The residue to notice first is a lysine on a target helix, with an arginine one turn further along. Two positive charges side by side invite acidic partners, but greasy and polar surface lies close by, so charge alone cannot describe the site. The target is 50S ribosomal protein L7ae from Ruminococcus, possibly one domain of it, and proteins of this family are known for binding RNA.

Target sequence: MNCQQKIINLMTICRKAGKLIIGFDAAKNAVSDGSACCILISEDISDNTLKKIMNISGSIPVIKTGMKCSEAELYFNRKAAVAAVCDKGFARRFGELASQIKG

Starting binder, an antibody Fv with its heavy and light variable domains: VH: EVQLVQSGGDLVQPGGSLRLSCAVSGFDFDLNQMTWVRQAPGRGLEWVSLIKTNGGTNYADSVKGRFTISRDNSKNTLYLQMNSLRVEDTAVYYCARAQIFPYMVNYKDYWGQGTLVTVSS VL: DIQMTQSPSALSASVGDRVTITCQASQDIRRYLNWYQQKPGKAPKLLIYDADSLSTGVPSRFSGGGSGTDFTFTISSLQPEDIATYYCHQLYKFPYTFGQGTKVELK

Co-folded model of the target and the binder:
Amino acid sequence: MNCQQKIINLMTICRKAGKLIIGFDAAKNAVSDGSACCILISEDISDNTLKKIMNISGSIPVIKTGMKCSEAELYFNRKAAVAAVCDKGFARRFGELASQIKG
Amino acid sequence: EVQLVQSGGDLVQPGGSLRLSCAVSGFDFDLNQMTWVRQAPGRGLEWVSLIKTNGGTNYADSVKGRFTISRDNSKNTLYLQMNSLRVEDTAVYYCARAQIFPYMVNYKDYWGQGTLVTVSS
Amino acid sequence: DIQMTQSPSALSASVGDRVTITCQASQDIRRYLNWYQQKPGKAPKLLIYDADSLSTGVPSRFSGGGSGTDFTFTISSLQPEDIATYYCHQLYKFPYTFGQGTKVELK
């Protein structure tokens, strides 16, 4: 299983644990209140949305999932370009998986 | 406020050892990869080493086997152990939060202020 | 190792001039290239990531382009505060090499 698929699988586990907050506005709020440990973005995130994420993310890691926005509907029953991970343990694991990707 | 506070620079003889430190505050250290970059006086930037969140490391060929990058997440501190130092290792050494790969992107870079290491007989 | 070659190594230009710096990789690095600005006595600062994307807070007169092996960095209208040395940096394969730098000076 490649690292991108492992990221997608981890998102599912993170969601079941109640630690994945899906949607731009919900993620923005999680960053604002300090609960977000990292931000996940879709493969096909718009340039405008990416700029908004960069303006609010500060020092928080931003990770591309490799998932298109429409594919998120298959796993989470909603389209999403942005999610926040609200647990340090999950965030560390996402960062470790992302660091193994060499393009 | 993000701060990367560097220490440990010194004058040492060839063959000597030195340990550089980089104390981090203002971001979650254990969620980020860290890097060392050096710059010899009057010269360009040279990437030295990177350490991942899981402890995995990579080195420039010029320092492999002599330098060891490490991290202590409980102290939010990055280290560079430099052994068998050579005159050509003379440089200002910078610690920084690593800029990374297409799947993990840190769009805001943070750097220490640099510390001078001089290797001279 | 991937060699990064910048051109020119130095240039002089007047305020308002368009400045172009090129960077050539010895092998295909796709779009995994950043541009940094460094002023004397200071740490480097990220300007451009992923070849053409502006870092947060960086003025729009800075731009980047290219992919594969050939990359460009442009200052559309040079300002006095842009006097610095500029570096390209590949993040495709370890070791993550820098170009040799381009020093930009005022005429």

No binding was measured for these notes: structures and outcomes alike are computed. Numbering runs sequentially along each chain.

The lysine is K88 and the arginine R92. In the starting model, heavy-chain D28 and D30 formed salt bridges with K88, and D30 also reached R92. Heavy-chain L31 lay between them, against target C37, K88, A91 and R92. The long third heavy-chain loop (CDR-H3) covered the rest: Y103 and V105 paired backbone to backbone with target K64 and V62, while M104 sat against P61, I63 and G95.

## Variant 1: heavy-chain R97S/Y110L

Both changes fell in CDR-H3, near target S59. The R97 side chain hydrogen-bonded to the backbone of S59, and Y110 packed against the same residue. Serine is short and uncharged; leucine is greasy but lacks the aromatic ring.

The pair was predicted to be deleterious, so the starting design remained the best design so far. The model gave no reliable placement for either new side chain. Losing the long, polar reach of arginine may have contributed, but the two changes were never separated.

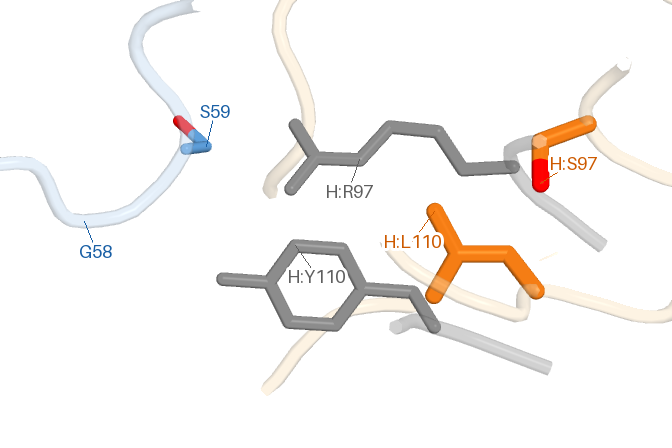
Heavy-chain R97S and Y110L beside target G58 and S59, with old side chains in gray, new ones in orange and target residues in blue. These views use one predicted model apiece and draw its polar contacts as dashes; the discussion ignores those that don't recur across predictions.

## Variant 2: heavy-chain T53L

T53 sits in the second heavy-chain loop (CDR-H2), where it made only glancing contact with target R92 and E96. Leucine swapped a small polar side chain for a larger greasy one.

The change was predicted to be neutral, and it was not carried forward. L53 packed on G95 and E96, and its backbone hydrogen-bonded to R92. Meanwhile heavy-chain D30 lost its salt bridge with R92, keeping only a backbone hydrogen bond to it. Extra packing and a lost charge pair probably offset each other.

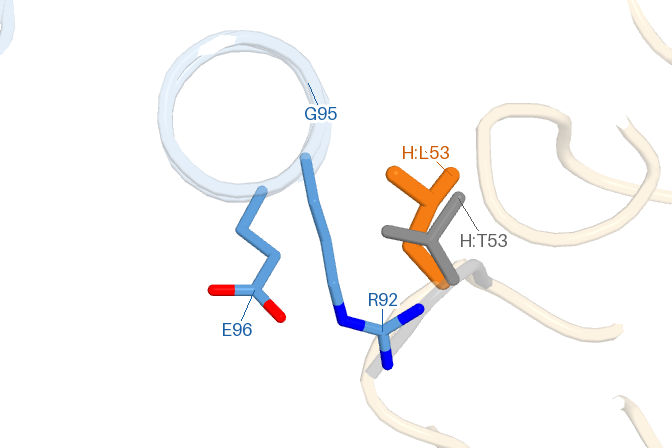
Heavy-chain T53L beside target R92, G95 and E96.

## Variant 3: heavy-chain F101G/P102V/Y103A/M104F

Four neighbors at the tip of CDR-H3 changed together. F101 grazed target A98, I101 and K102, and P102 grazed K64. Y103 packed on K64, A98 and I101 as well as pairing with K64 through its backbone. M104 packed on P61, I63 and G95.

The variant was predicted to bind better and became the best design so far. G101 made no lasting contact, V102 packed on I101, and A103 kept the backbone pairing with K64 while still touching A98. F104 now lay against I63, G95, A98 and S99. A broad aromatic ring suits such a surface, which may explain part of the gain, but the credit belongs to the four changes as a group.

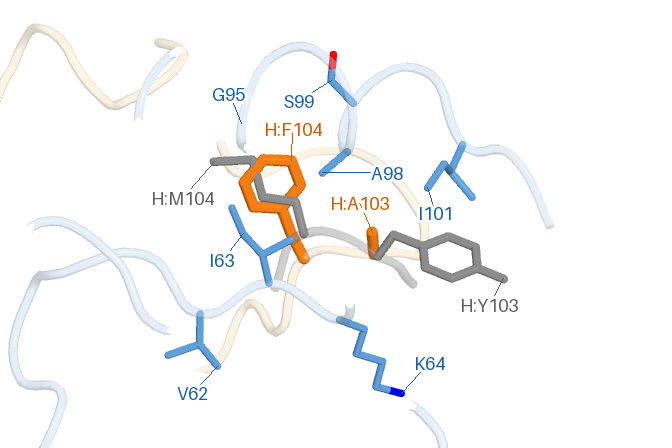
Heavy-chain Y103A and M104F beside target V62, I63, K64, G95, A98, S99 and I101.

## Variant 4: heavy-chain L31D

L31, in the first heavy-chain loop (CDR-H1), packed on target C37, K88, A91 and R92. Aspartate is smaller and negatively charged. With K88 and R92 so near, would another acid help?

Predicted affinity was far lower, and L31 was kept. The model found no dependable position for D31. A likely reason is that aspartate gave up the greasy surface leucine offered to C37 and A91, a loss that nearby positive charge did not repay.

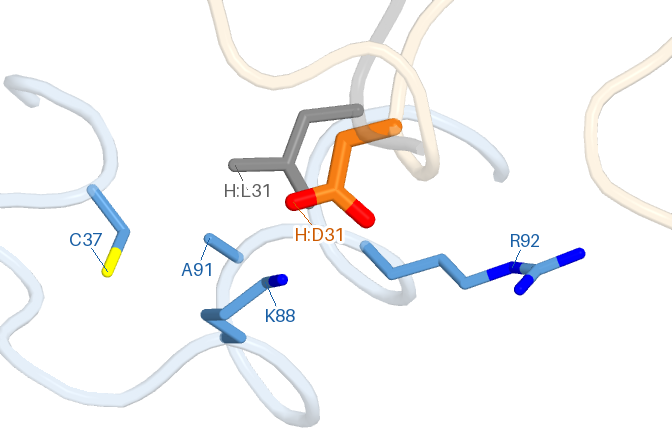
Heavy-chain L31D beside target C37, K88, A91 and R92.

## Variant 5: heavy-chain G101V

G101 had arrived with the four-residue change in CDR-H3 and made no steady contact with the target. Valine added a branched, greasy side chain there.

This single change was predicted to be strongly deleterious, so G101 stayed. No trustworthy pose emerged, and with no contact to lose, the contacts do not explain the result. One inference is that the reshaped loop needs glycine's small size or flexibility. The starting design carried phenylalanine here, so that need may belong only to the newer loop.

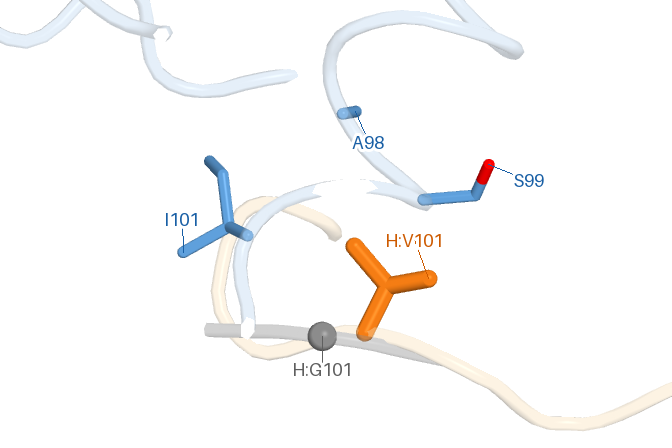
Heavy-chain G101V beside target A98, S99 and I101.

## Variant 6: heavy-chain L31A/A103P/Y107G with light-chain Y92M

This variant touched both chains. Heavy-chain L31 packed on target C37, K88, A91 and R92; A103 paired with the K64 backbone and packed on A98; Y107 packed on M54. Light-chain Y92, in CDR-L3, only brushed K102.

The combination was predicted to bind far worse and was set aside. None of the four new residues could be placed with confidence. Proline has no backbone NH to offer, so A103P may have disturbed the pairing with K64, though the blame cannot be divided among four changes.

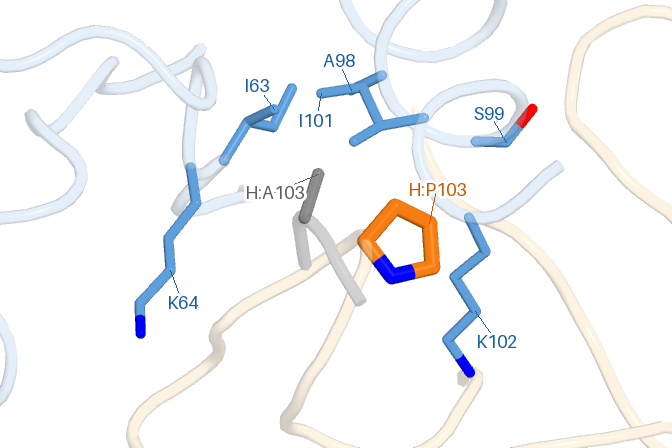
Heavy-chain A103P beside target I63, K64, A98, S99, I101 and K102.

## Variant 7: heavy-chain Q33E/R97L/G101Y/V105S

Q33, in CDR-H1, touched target S99 lightly. In CDR-H3, the R97 side chain hydrogen-bonded to the S59 backbone, G101 had no steady contact, and V105 packed on M54, V62 and K64 while pairing with the V62 backbone.

Predicted affinity fell sharply, and the best design so far was unchanged. The model offered no settled arrangement for the new residues. Serine is smaller and more polar than valine, so weaker packing at position 105 is a plausible contributor, but only one among four.

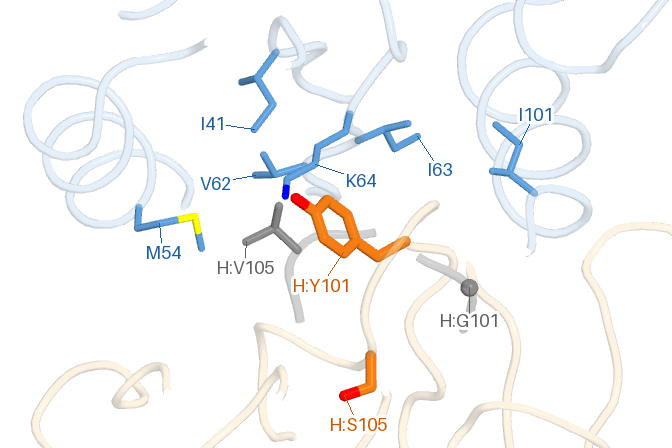
Heavy-chain G101Y and V105S, with the variant laid onto the earlier design's pose, beside target I41, M54, V62, I63, K64 and I101.

## Variant 8: heavy-chain N106G/K108R

Neither residue, both late in CDR-H3, held a steady contact with the target. N106G removed a polar side chain; K108R kept the positive charge.

The pair was predicted to be beneficial and was carried forward. G106 came lightly against target M54, R108 still touched nothing steadily, and heavy-chain F104 gained packing on P61. The smaller residue at 106 may have let the loop settle better, but the two changes were not tested apart.

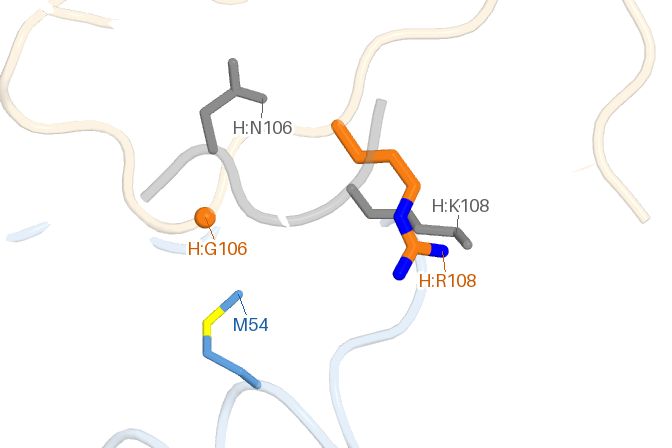
Heavy-chain K108R and N106G beside target M54.

## Variant 9: light-chain Y32L

Light-chain Y32, in CDR-L1, used its side chain to hydrogen-bond to the backbone of target G103. Leucine cannot make that bond.

Even so, the variant was predicted to bind better and became the best design so far. L32 packed on K102, and heavy-chain A103 added packing on I101, while heavy-chain V102 lost its contact with G103. Leucine's greasy side chain probably found a good partner in the long carbon chain of K102, enough to outweigh the lost hydrogen bond.

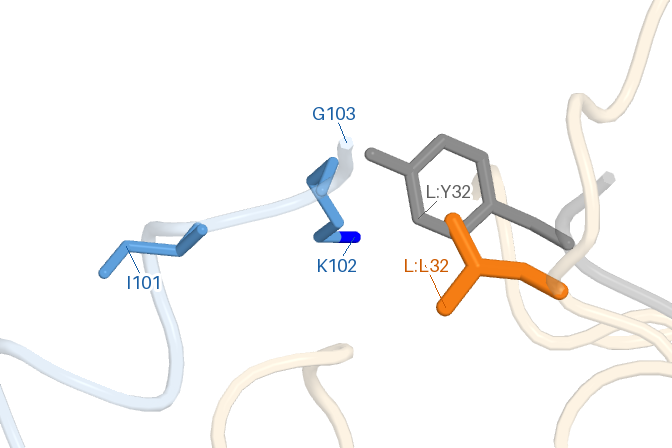
Light-chain Y32L beside target I101, K102 and G103.

## Variant 10: heavy-chain D28E/V105T

D28 held a salt bridge with target K88. V105 packed on V62 and K64 and paired with the V62 backbone. Glutamate kept the charge on a longer side chain; threonine kept valine's approximate size but added a hydroxyl.

Together they were predicted to be deleterious, so D28 and V105 remained. The modelled contacts looked healthy: E28 kept its salt bridge and packed on K88, T105 kept its backbone pairing and packed on I41 and L50, and the light-chain L91 backbone hydrogen-bonded to K102. These contacts do not account for the loss; threonine's added polarity against greasy surface is one possibility.

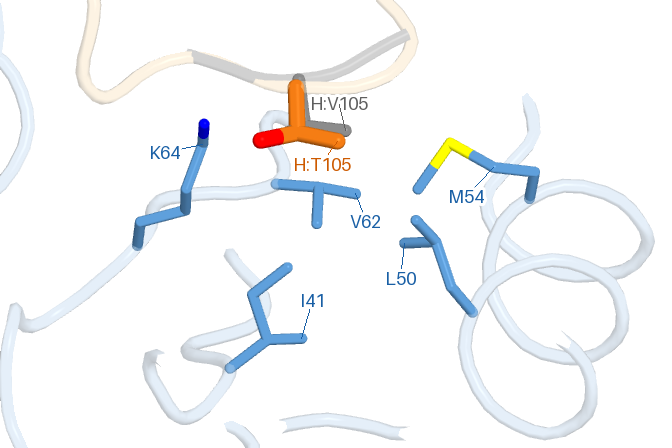
Heavy-chain V105T beside target I41, L50, M54, V62 and K64.

## Variant 11: heavy-chain F104V

F104 was by now packed against target P61, I63, G95, A98 and S99. Valine is also greasy, but much smaller and not aromatic.

The change was predicted to be strongly deleterious, and F104 stayed. V104 only skimmed V62, I63 and A98. Heavy-chain I100 gained packing on S99, but V102 lost its backbone pairing with I101 and its packing on K102. Valine was probably too small to cover the surface the ring had filled.

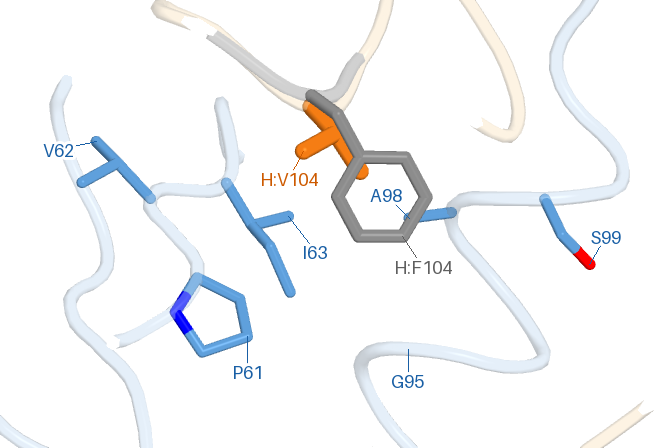
Heavy-chain F104V beside target P61, V62, I63, G95, A98 and S99.

## Variant 12: heavy-chain G106Y

G106 made only slight contact with target M54. Tyrosine placed a large aromatic side chain at this point in CDR-H3.

It was predicted to bind far worse, so glycine was retained. Y106 did pack on P61, and heavy-chain V105 and Y107 gained contact with M54. In exchange, T53 lost its hydrogen bond to E96, and V102 lost both its backbone pairing with I101 and its packing on K102. The bulk of tyrosine likely shifted the loop, costing more than it added.

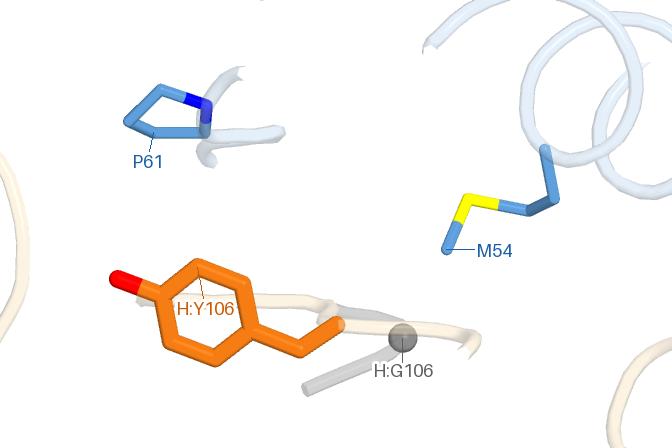
Heavy-chain G106Y beside target M54 and P61.

## Variant 13: heavy-chain I100E

I100, in CDR-H3, lightly touched target A98, S99 and K102. Glutamate replaced a greasy side chain with a negatively charged one.

The change was predicted to be beneficial and was carried forward. E100 packed on S99, and heavy-chain V105 gained packing on I41. A negative charge probably suits a neighborhood containing K102, although no salt bridge to it was modelled.

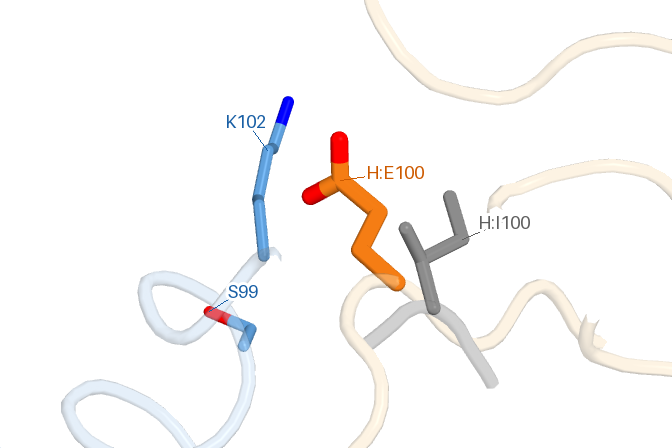
Heavy-chain I100E beside target S99 and K102.

## Variant 14: heavy-chain T53L

This change had been tried on an earlier design, but its surroundings were now different. T53 packed on target R92 and hydrogen-bonded to E96.

The effect was again predicted to be neutral, and T53 stayed. L53 packed on G95 and E96, without the hydrogen bond or the R92 contact. Greasy packing seems to have made up for the lost polar contact.

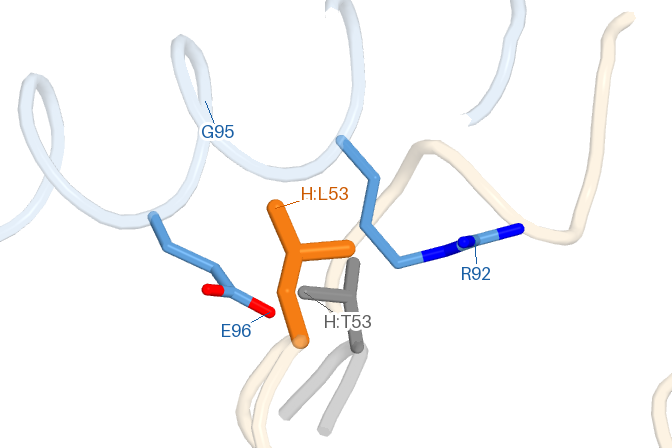
Heavy-chain T53L beside target R92, G95 and E96.

## Variant 15: heavy-chain L31E/E100I/G101S with light-chain Y92I

Heavy-chain L31 packed on target K88, A91 and R92, E100 packed on S99, and G101 lightly touched A98, S99 and I101. The light-chain Y92 backbone hydrogen-bonded to K102. E100I restored the earlier isoleucine.

The combination was predicted to bind far worse and was not kept. No convincing placement was found for the new residues. Replacing greasy L31 with an acid may have hurt, as L31D did alone, but the shares of the four changes remain unknown.

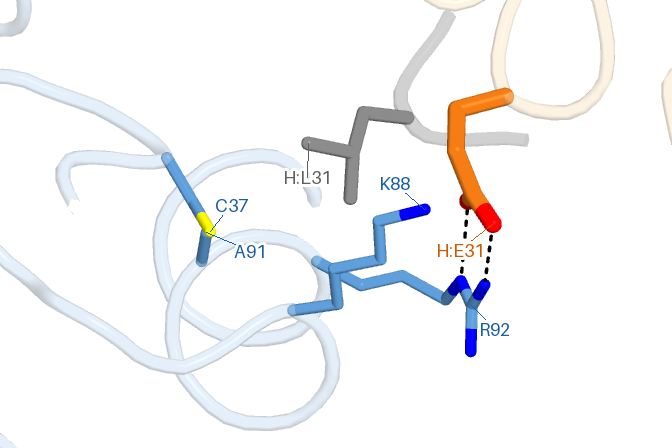
Heavy-chain L31E beside target C37, K88, A91 and R92.

## The best design overall

The best design was the one reached with I100E. It also carried heavy-chain F101G, P102V, Y103A, M104F, N106G and K108R, and light-chain Y32L. Its predicted affinity was far higher than that of the starting design.

Final binder: VH: EVQLVQSGGDLVQPGGSLRLSCAVSGFDFDLNQMTWVRQAPGRGLEWVSLIKTNGGTNYADSVKGRFTISRDNSKNTLYLQMNSLRVEDTAVYYCARAQEGVAFVGYRDYWGQGTLVTVSS VL: DIQMTQSPSALSASVGDRVTITCQASQDIRRLLNWYQQKPGKAPKLLIYDADSLSTGVPSRFSGGGSGTDFTFTISSLQPEDIATYYCHQLYKFPYTFGQGTKVELK

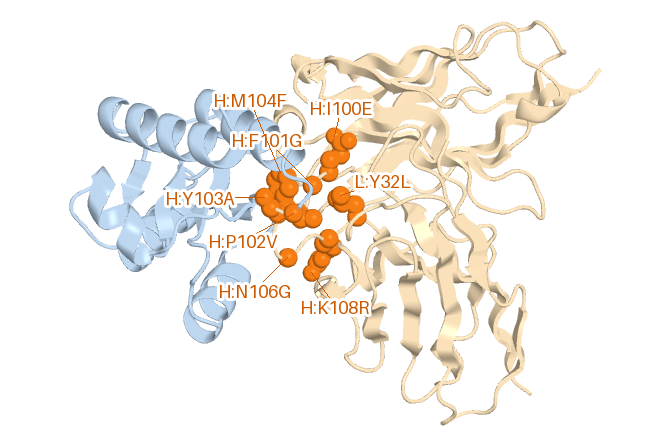
The whole final complex, with the target in pale blue, the binder in pale orange and side chains that differ from the start as orange spheres.

## What this target wants from a binder

The predictions favor acids facing K88 and R92, supplied here by heavy-chain D28 and D30, with a greasy leucine at 31 beside them. Aspartate at 31 was costly alone, and alanine and glutamate appeared only in losing combinations. Position 53 is more forgiving: threonine and leucine came out level twice.

In CDR-H3, the predictions favor a large aromatic residue at 104, over P61, I63, G95, A98 and S99; valine was too little. Position 105 seems to want a compact greasy residue beside V62, though serine and threonine were tested only in company. Small residues look best at 101 and 106 in the reshaped loop, where valine and tyrosine, respectively, did great harm. An acid at 100 was favored near S99 and K102.

On the light chain, leucine at 32 was favored against K102. What to avoid is bulk at the loop's glycines, charge in place of L31, and a shrunken side chain at 104. The value of R97 is less certain, since it changed only alongside other residues.